# Mutating a nanobody against a PadR-family regulator

The target is a PadR-family transcriptional regulator from Exiguobacterium.

Target sequence: MPRNDTIELGELTDSMFYILLALTEPRHGYLIMQFVEELTAGRMQIGPASMYTIIKKLVAAGLIHPLDGDGKKKSYLITDAGRDLLRDDVKRRQAIVEDARFILEGEGHV

Starting nanobody: QVQLVESGGGLVQPGGSLRLSCVDSRSGVDADLSNWYRQAPGKERELVAALIDGVETDYADSVKGRFTISRDNAKNTVYLQMRDLKPEDTAVYYCNLVVVRDDDDDPWGQGTQVTVSS

Here is the predicted structure of the unmutated complex.
């Protein structure tokens, strides 16, 4: 079963998720990569090309926007739509984790 | 139309140096990401160097210490300075510049040939 574009389905890939988290504050590209690596204690390392591919997709989807139009280092910031999608994806991830815990730990969350 | 012009390639002996240039006719606007790739015959294109946000650099292990990516802000040009060239550096070198607000694709130029003849 093919899955082509998780943004259109209301789902975020892990990389998109963490980039949106980084952009809850204004950051330029290198700072986004540093933030994600630091937040995840090295579990997630996004390369520059992958990051900019994702940034272009997120801008095109209206989930983030560039802040500086003068042509210097651009910072990006999440939009209201981006924040809503991020919150919905957190709920989706929470439900997935709870389902797994129920099965793996048995009834009662112990 | 978007045009990337790579130049500076040529034939060089092992141990020699070349400086490649990349100019984007679209603008004097700094690219968010500047890349140099290379493609040897029969191989896939590989990343050689990246200039991130105009200041941070990243290099393939095979070229670290020998190649330097840089930008001349006055000329709006991205360079790849190649030193201590080896036969395995023989390839067509391509520049790729990413501008996030640009709604066009990120085009490839025709490339510039570097040949290191032993």

The target site is largely helical, with Tyr30, Met33, Pro48, Ala49 and Tyr52 offering surface for packing, and Lys56, Lys73 and Lys74 supplying positive charge. All structures and binding outcomes here come from computation, not experiment.

Each design mutates the parent sequence, meaning the best nanobody so far. Residues belong to the nanobody unless marked as the target's, and numbering is sequential along each chain rather than by an antibody scheme.

## Design 1: Val99→Asp + Val100→Asn + Asp106→Glu

In CDR3, Val100 packs against target Tyr52, Ile55, Lys56, Val59 and Tyr76. Val99 grazes target Lys56, and Asp106 forms a salt bridge with it. Are these mutations likely to strengthen binding?

Result: No, they are predicted to weaken it greatly. The nanobody can no longer be placed reliably. A polar amide may suit Val100's largely nonpolar surroundings poorly, though the three effects cannot be separated.

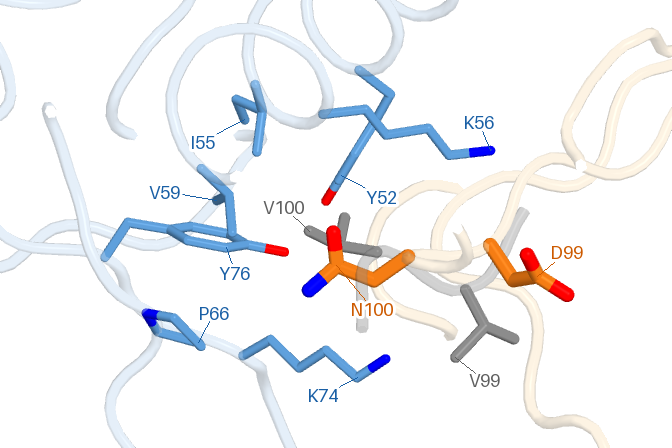
Val100→Asn + Val99→Asp near target Tyr52, Ile55, Lys56, Val59 and Tyr76, with old side chains gray, new ones orange and target residues blue. The close-ups each come from a single predicted structure, whose polar contacts are dashed; some don't hold up in repeat predictions, and the text doesn't count them.

## Design 2: Glu56→Asp + Asp102→Leu + Asp106→Glu

Glu56 in CDR2 rests on target Tyr30. In CDR3, Asp102 brushes target Lys56 and Asp106 pairs with its charge. Is the expected effect on affinity enhancing, neutral or detrimental?

Result: Neutral in the prediction, so the parent sequence stays. Asp56 and Asp104 gain salt bridges to target Lys73 and Lys56, respectively, and Leu102's backbone hydrogen-bonds to the latter. Asp53 loses hydrogen bonds to target His28 and Tyr30, perhaps offsetting these gains.

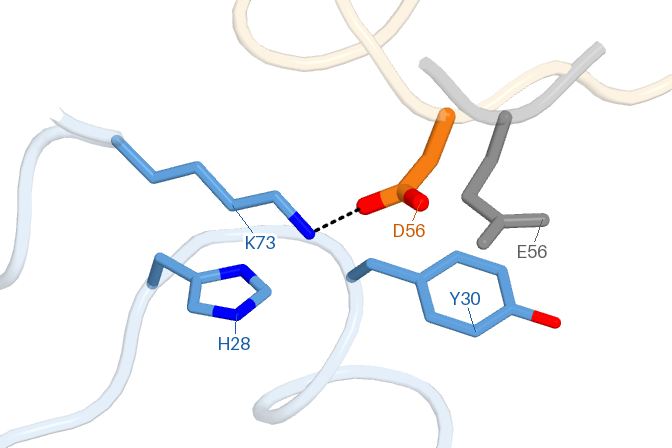
Glu56→Asp beside target His28, Tyr30 and Lys73.

## Design 3: Asn35→Met + Ile52→Phe + Val98→Ile

Ile52 in CDR2 lies against target Tyr30, Met33 and Pro48. Asn35 in CDR1 has no steady partner, and Val98 in CDR3 skims target Tyr52 and Lys56. Should this variant bind better or worse than the parent sequence?

Result: Better; predicted binding improves, and it becomes the parent sequence. Phe52 adds target Tyr52 to the old contacts, Met35 reaches target Ala49, and Ile98 meets both. The larger hydrophobic side chains plausibly cover this face more fully together.

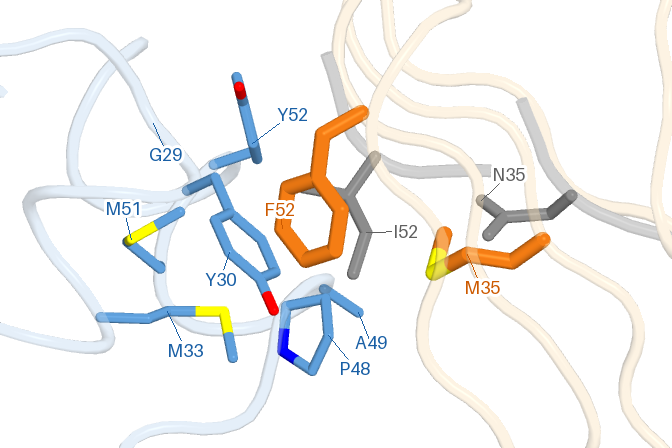
Ile52→Phe + Asn35→Met with target Tyr30, Met33, Pro48, Ala49 and Tyr52.

## Design 4: Leu33→Ser + Glu56→Arg + Asp103→Glu

Leu33 in CDR1 covers target Pro48 and Tyr52, while Glu56 touches target Tyr30 and now bridges to target Lys73. Asp103 in CDR3 hardly reaches target Arg3 and Lys56. Is stronger binding likely?

Result: No, computed binding is far weaker, and no dependable bound arrangement emerges. Serine offers less nonpolar surface, and arginine brings positive charge toward a lysine, so either could contribute.

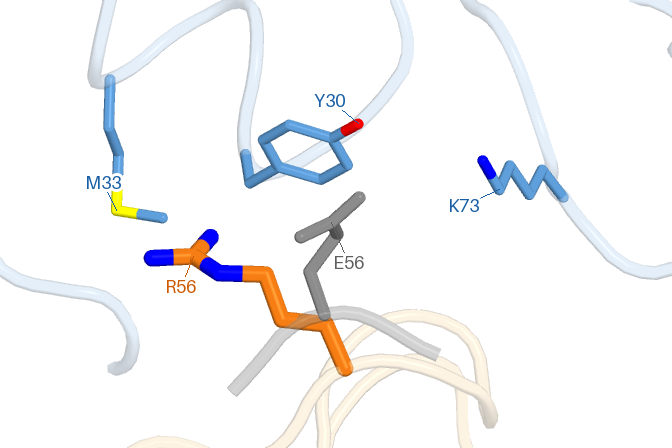
Glu56→Arg near target Tyr30, Met33 and Lys73.

## Design 5: Leu33→Ser + Phe52→His + Glu56→Asp

Leu33 and Phe52 share target Pro48 and Tyr52, with Phe52 also reaching target Tyr30 and Met33. Glu56 engages target Tyr30 and Lys73. How would you classify the likely effect on affinity?

Result: Detrimental, as modelled. Ser33 loses target Pro48 and His52 loses target Tyr30 and Met33, while Asp56 keeps its partners. Reduced hydrophobic packing is the probable cost.

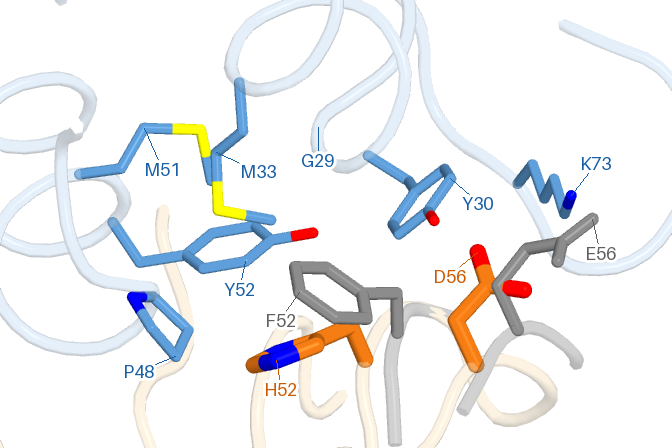
Phe52→His + Glu56→Asp among target Tyr30, Met33, Pro48, Tyr52 and Lys73.

## Design 6: Leu33→Met + Met35→Leu + Glu56→Phe

Leu33 sits on target Pro48 and Tyr52, Met35 on target Ala49, and Glu56 by target Tyr30 and Lys73. Would you expect better or worse binding?

Result: Worse; predicted binding drops. Met33 and Leu35 retain the old contacts, and Phe56 lies against target His28, Tyr30 and Lys73 but cannot form a salt bridge. That loss, with reduced packing by Leu47, Val55 and Ile98, may outweigh the hydrogen bonds Asp53 regains.

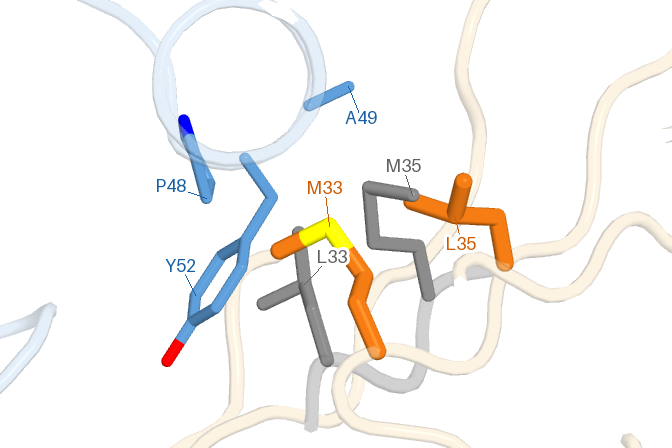
Leu33→Met + Met35→Leu beside target Pro48, Ala49 and Tyr52.

## Design 7: Thr57→Ala

Thr57 in CDR2 only grazes target Tyr30. Is alanine likely to strengthen binding?

Result: No, the prediction is neutral, and the mutation is not kept. Ala57 makes no lasting contact, suggesting that this side chain matters little to the interface.

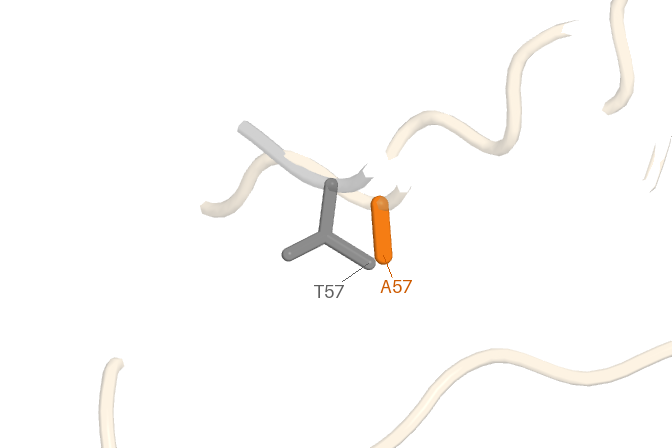
Thr57→Ala, with no target residue close enough to draw.

## Design 8: Asp32→Ser + Leu33→Pro + Asp104→Asn

Asp32 in CDR1 touches target Tyr52 and forms a salt bridge with target Lys74. Leu33 covers target Pro48 and Tyr52, and Asp104's backbone in CDR3 hydrogen-bonds to target Lys56. Is the expected effect enhancing, neutral or detrimental?

Result: Strongly detrimental to predicted affinity. Ser32 loses the salt bridge and most of its packing, and Pro33 loses target Pro48. Asn104 keeps the backbone bond, so the CDR1 mutations seem the likelier cause.

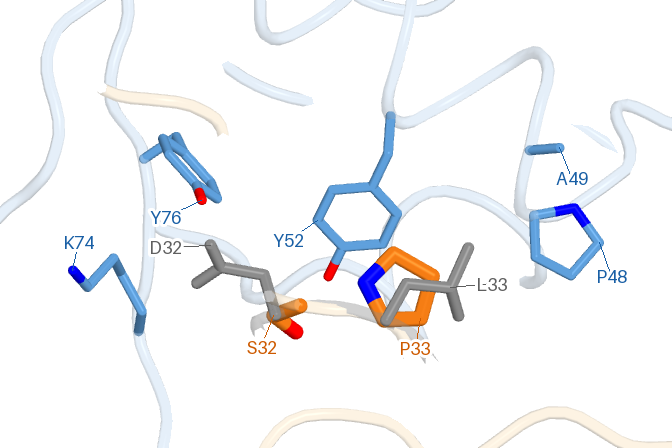
Leu33→Pro + Asp32→Ser near target Pro48, Tyr52 and Lys74.

## Design 9: Met35→Asn

This reverts Met35, which rests on target Ala49, to the starting residue. Should the variant bind better or worse?

Result: Neither; predicted binding is about the same, and Met35 stays. Asn35 scarcely reaches target Ala49, but Leu33 takes up that contact. The gain in design 3 therefore probably owes more to Phe52, Ile98 or both.

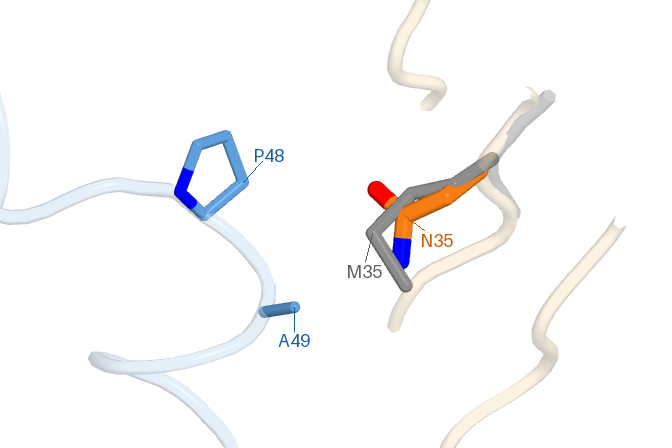
Met35→Asn beside target Pro48 and Ala49.

## Design 10: Val100→Gln

Val100 nestles among target Tyr52, Ile55, Lys56 and Tyr76. Is glutamine likely to strengthen binding?

Result: No, it is predicted to weaken binding severely. This mutation alone leaves the nanobody's placement uncertain. Together with asparagine in design 1, it suggests that the spot needs a compact, nonpolar side chain.

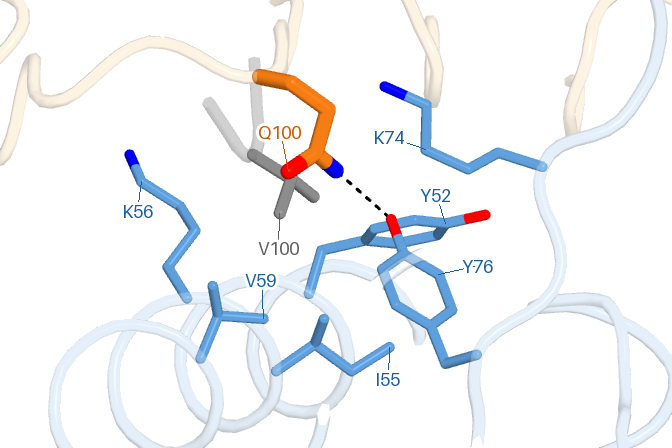
Val100→Gln among target Tyr52, Ile55, Lys56, Val59 and Tyr76.

## Design 11: Phe52→Tyr + Glu56→Asp + Thr57→Trp

Phe52 contacts target Tyr30, Met33, Pro48 and Tyr52. Glu56 engages target Lys73 and Tyr30, and Thr57 brushes the latter. How would you classify the likely effect?

Result: Neutral by computation, leaving the parent sequence unchanged. The new tyrosine keeps phenylalanine's partners, suggesting that either ring fits. Asp56 holds the salt bridge but loses target Tyr30, and Trp57 finds no steady partner.

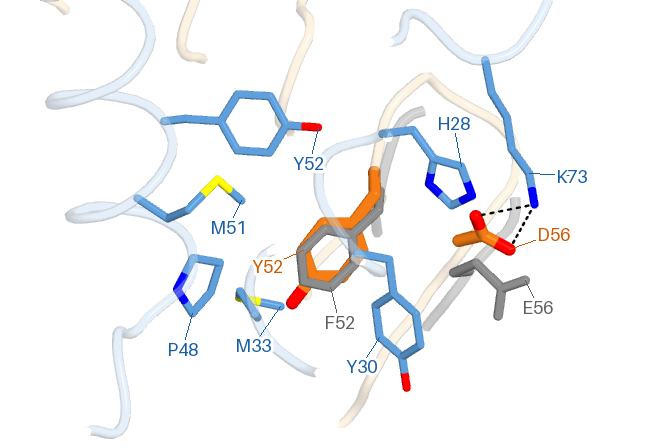
Phe52→Tyr + Glu56→Asp with target Tyr30, Met33, Pro48, Tyr52 and Lys73.

## Design 12: Glu56→Asp

Glu56 leans on target Tyr30 and pairs with target Lys73. With only this side chain shortened, would you expect better or worse binding?

Result: Better; modelled binding improves, and Asp56 joins the parent sequence. Its partners are the same, so the contacts do not explain the gain. A shorter acid may give up less flexibility on binding, a benefit that accompanying mutations could have masked in designs 2, 5 and 11.

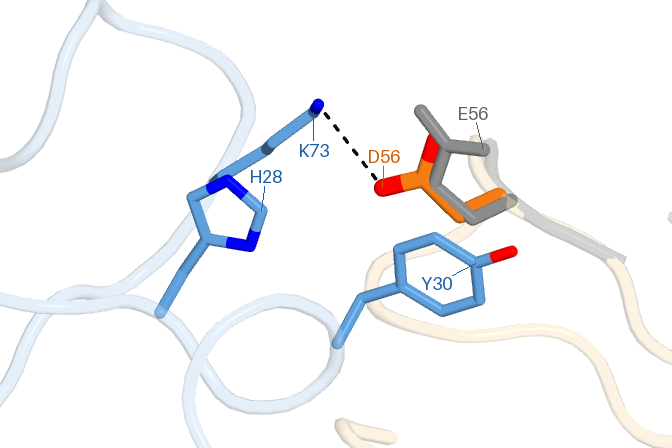
Glu56→Asp near target His28, Tyr30 and Lys73.

## Design 13: Asp53→Tyr + Val55→Asp + Asp103→Phe

In CDR2, Asp53 now rests on target Lys73, and Val55 on target Lys72 and Lys73. Asp103's backbone hydrogen-bonds to target Lys56. Are these mutations likely to strengthen binding?

Result: No, they are predicted to weaken it. Tyr53 spreads along the target loop from Gly71 to Lys74, and Phe103 trades the backbone bond for packing against target Val59 and Ala60. Asp55 loses steady contact despite the nearby lysines, perhaps because this position relies on their hydrocarbon stems rather than their charges.

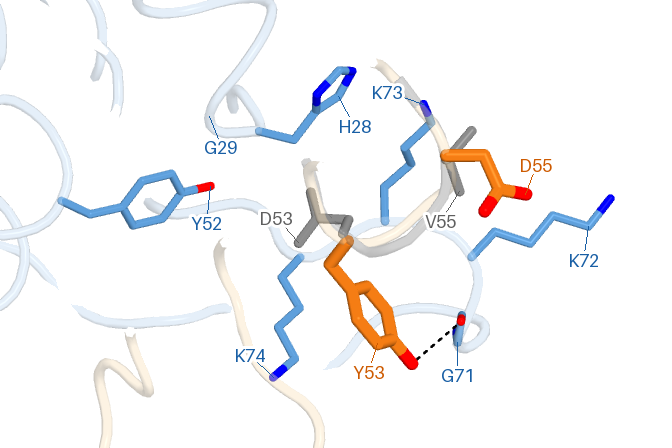
Asp53→Tyr + Val55→Asp beside target Gly71, Lys72, Lys73 and Lys74.

## Design 14: Val55→Ile + Thr57→Ala + Val99→Ile

Val55 lies against target Lys72 and Lys73, while Thr57 and Val99 skim target Tyr30 and Lys56, respectively. Is the expected effect enhancing, neutral or detrimental?

Result: Enhancing in the prediction, and all three mutations carry forward. The contacts are unchanged and offer no clear explanation. Since Thr57→Ala was neutral alone, the extra nonpolar surface of one or both isoleucines may be responsible.

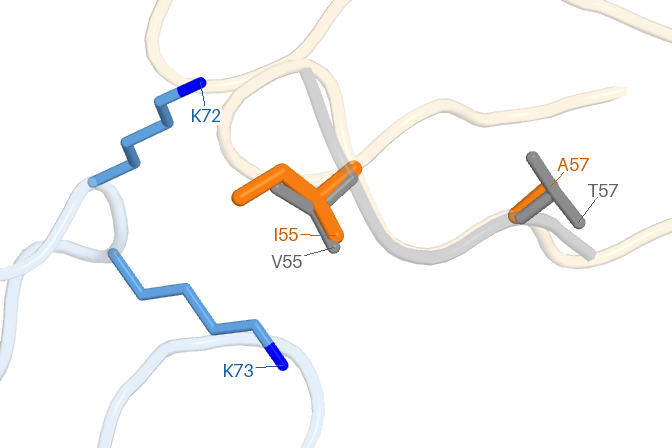
Val55→Ile + Thr57→Ala with target Lys72 and Lys73.

## Design 15: Phe52→Ile + Ile55→Gly + Ala57→Thr

Phe52 now spans target Gly29, Tyr30, Met33, Pro48, Met51 and Tyr52. Ile55 meets target Lys72 and Lys73, and Ala57 grazes target Tyr30. Should this variant bind better or worse?

Result: Worse; computed binding drops. Ile52 retains only target Pro48 and Tyr52, and Gly55 has no stable contact. Thinner packing across CDR2 probably outweighs new CDR3 bonds to target Lys56.

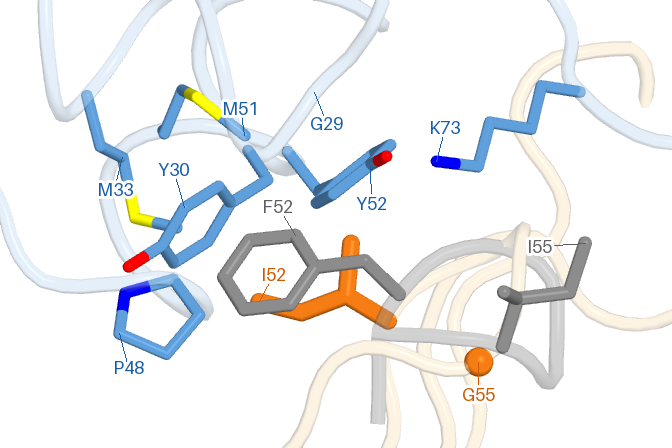
Phe52→Ile + Ile55→Gly among target Tyr30, Met33, Pro48, Tyr52 and Lys73.

## Design 16: Ile55→Asn

Ile55 packs along target Lys72 and Lys73. Is a polar residue of similar size likely to strengthen binding?

Result: No, predicted binding weakens. Asn55 holds neither lysine, while Phe52 loses target Met51 and Asp58 loses target Met33. In line with aspartate and glycine here, this points to a need for nonpolar bulk.

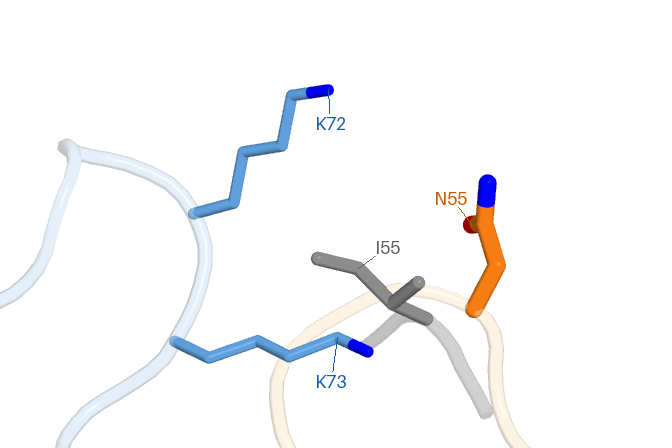
Ile55→Asn beside target Lys72 and Lys73.

## The final nanobody

Design 14 is the best overall, with a confidently modelled interface and far better predicted binding than the start. It carries Asn35→Met + Ile52→Phe + Val55→Ile + Glu56→Asp + Thr57→Ala + Val98→Ile + Val99→Ile.

Final sequence: QVQLVESGGGLVQPGGSLRLSCVDSRSGVDADLSMWYRQAPGKERELVAALFDGIDADYADSVKGRFTISRDNAKNTVYLQMRDLKPEDTAVYYCNLIIVRDDDDDPWGQGTQVTVSS

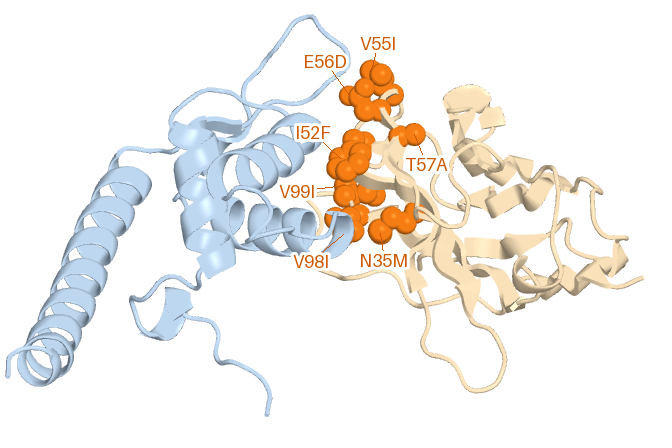
The whole final complex, with the target pale blue, the nanobody pale orange and side chains that differ from the start as orange spheres.

## What this target wants from a binder

The predictions favor a hydrophobic center around target Pro48 and Tyr52: a compact valine at nanobody position 100, phenylalanine or perhaps tyrosine at 52, leucine at 33 and isoleucine at 98. At the edge, they favor a branched nonpolar residue at 55 against target Lys72 and Lys73, with aspartates at 56 and 32 pairing with target Lys73 and Lys74, respectively. Nanobody positions 35 and 57 appear tolerant.

Single mutations give the clearest predicted warnings: avoid polar amides at nanobody positions 55 and 100. Combined mutations argue more tentatively against removing the acid at 32 or 56, placing serine or proline at 33, or shrinking the side chain at 52.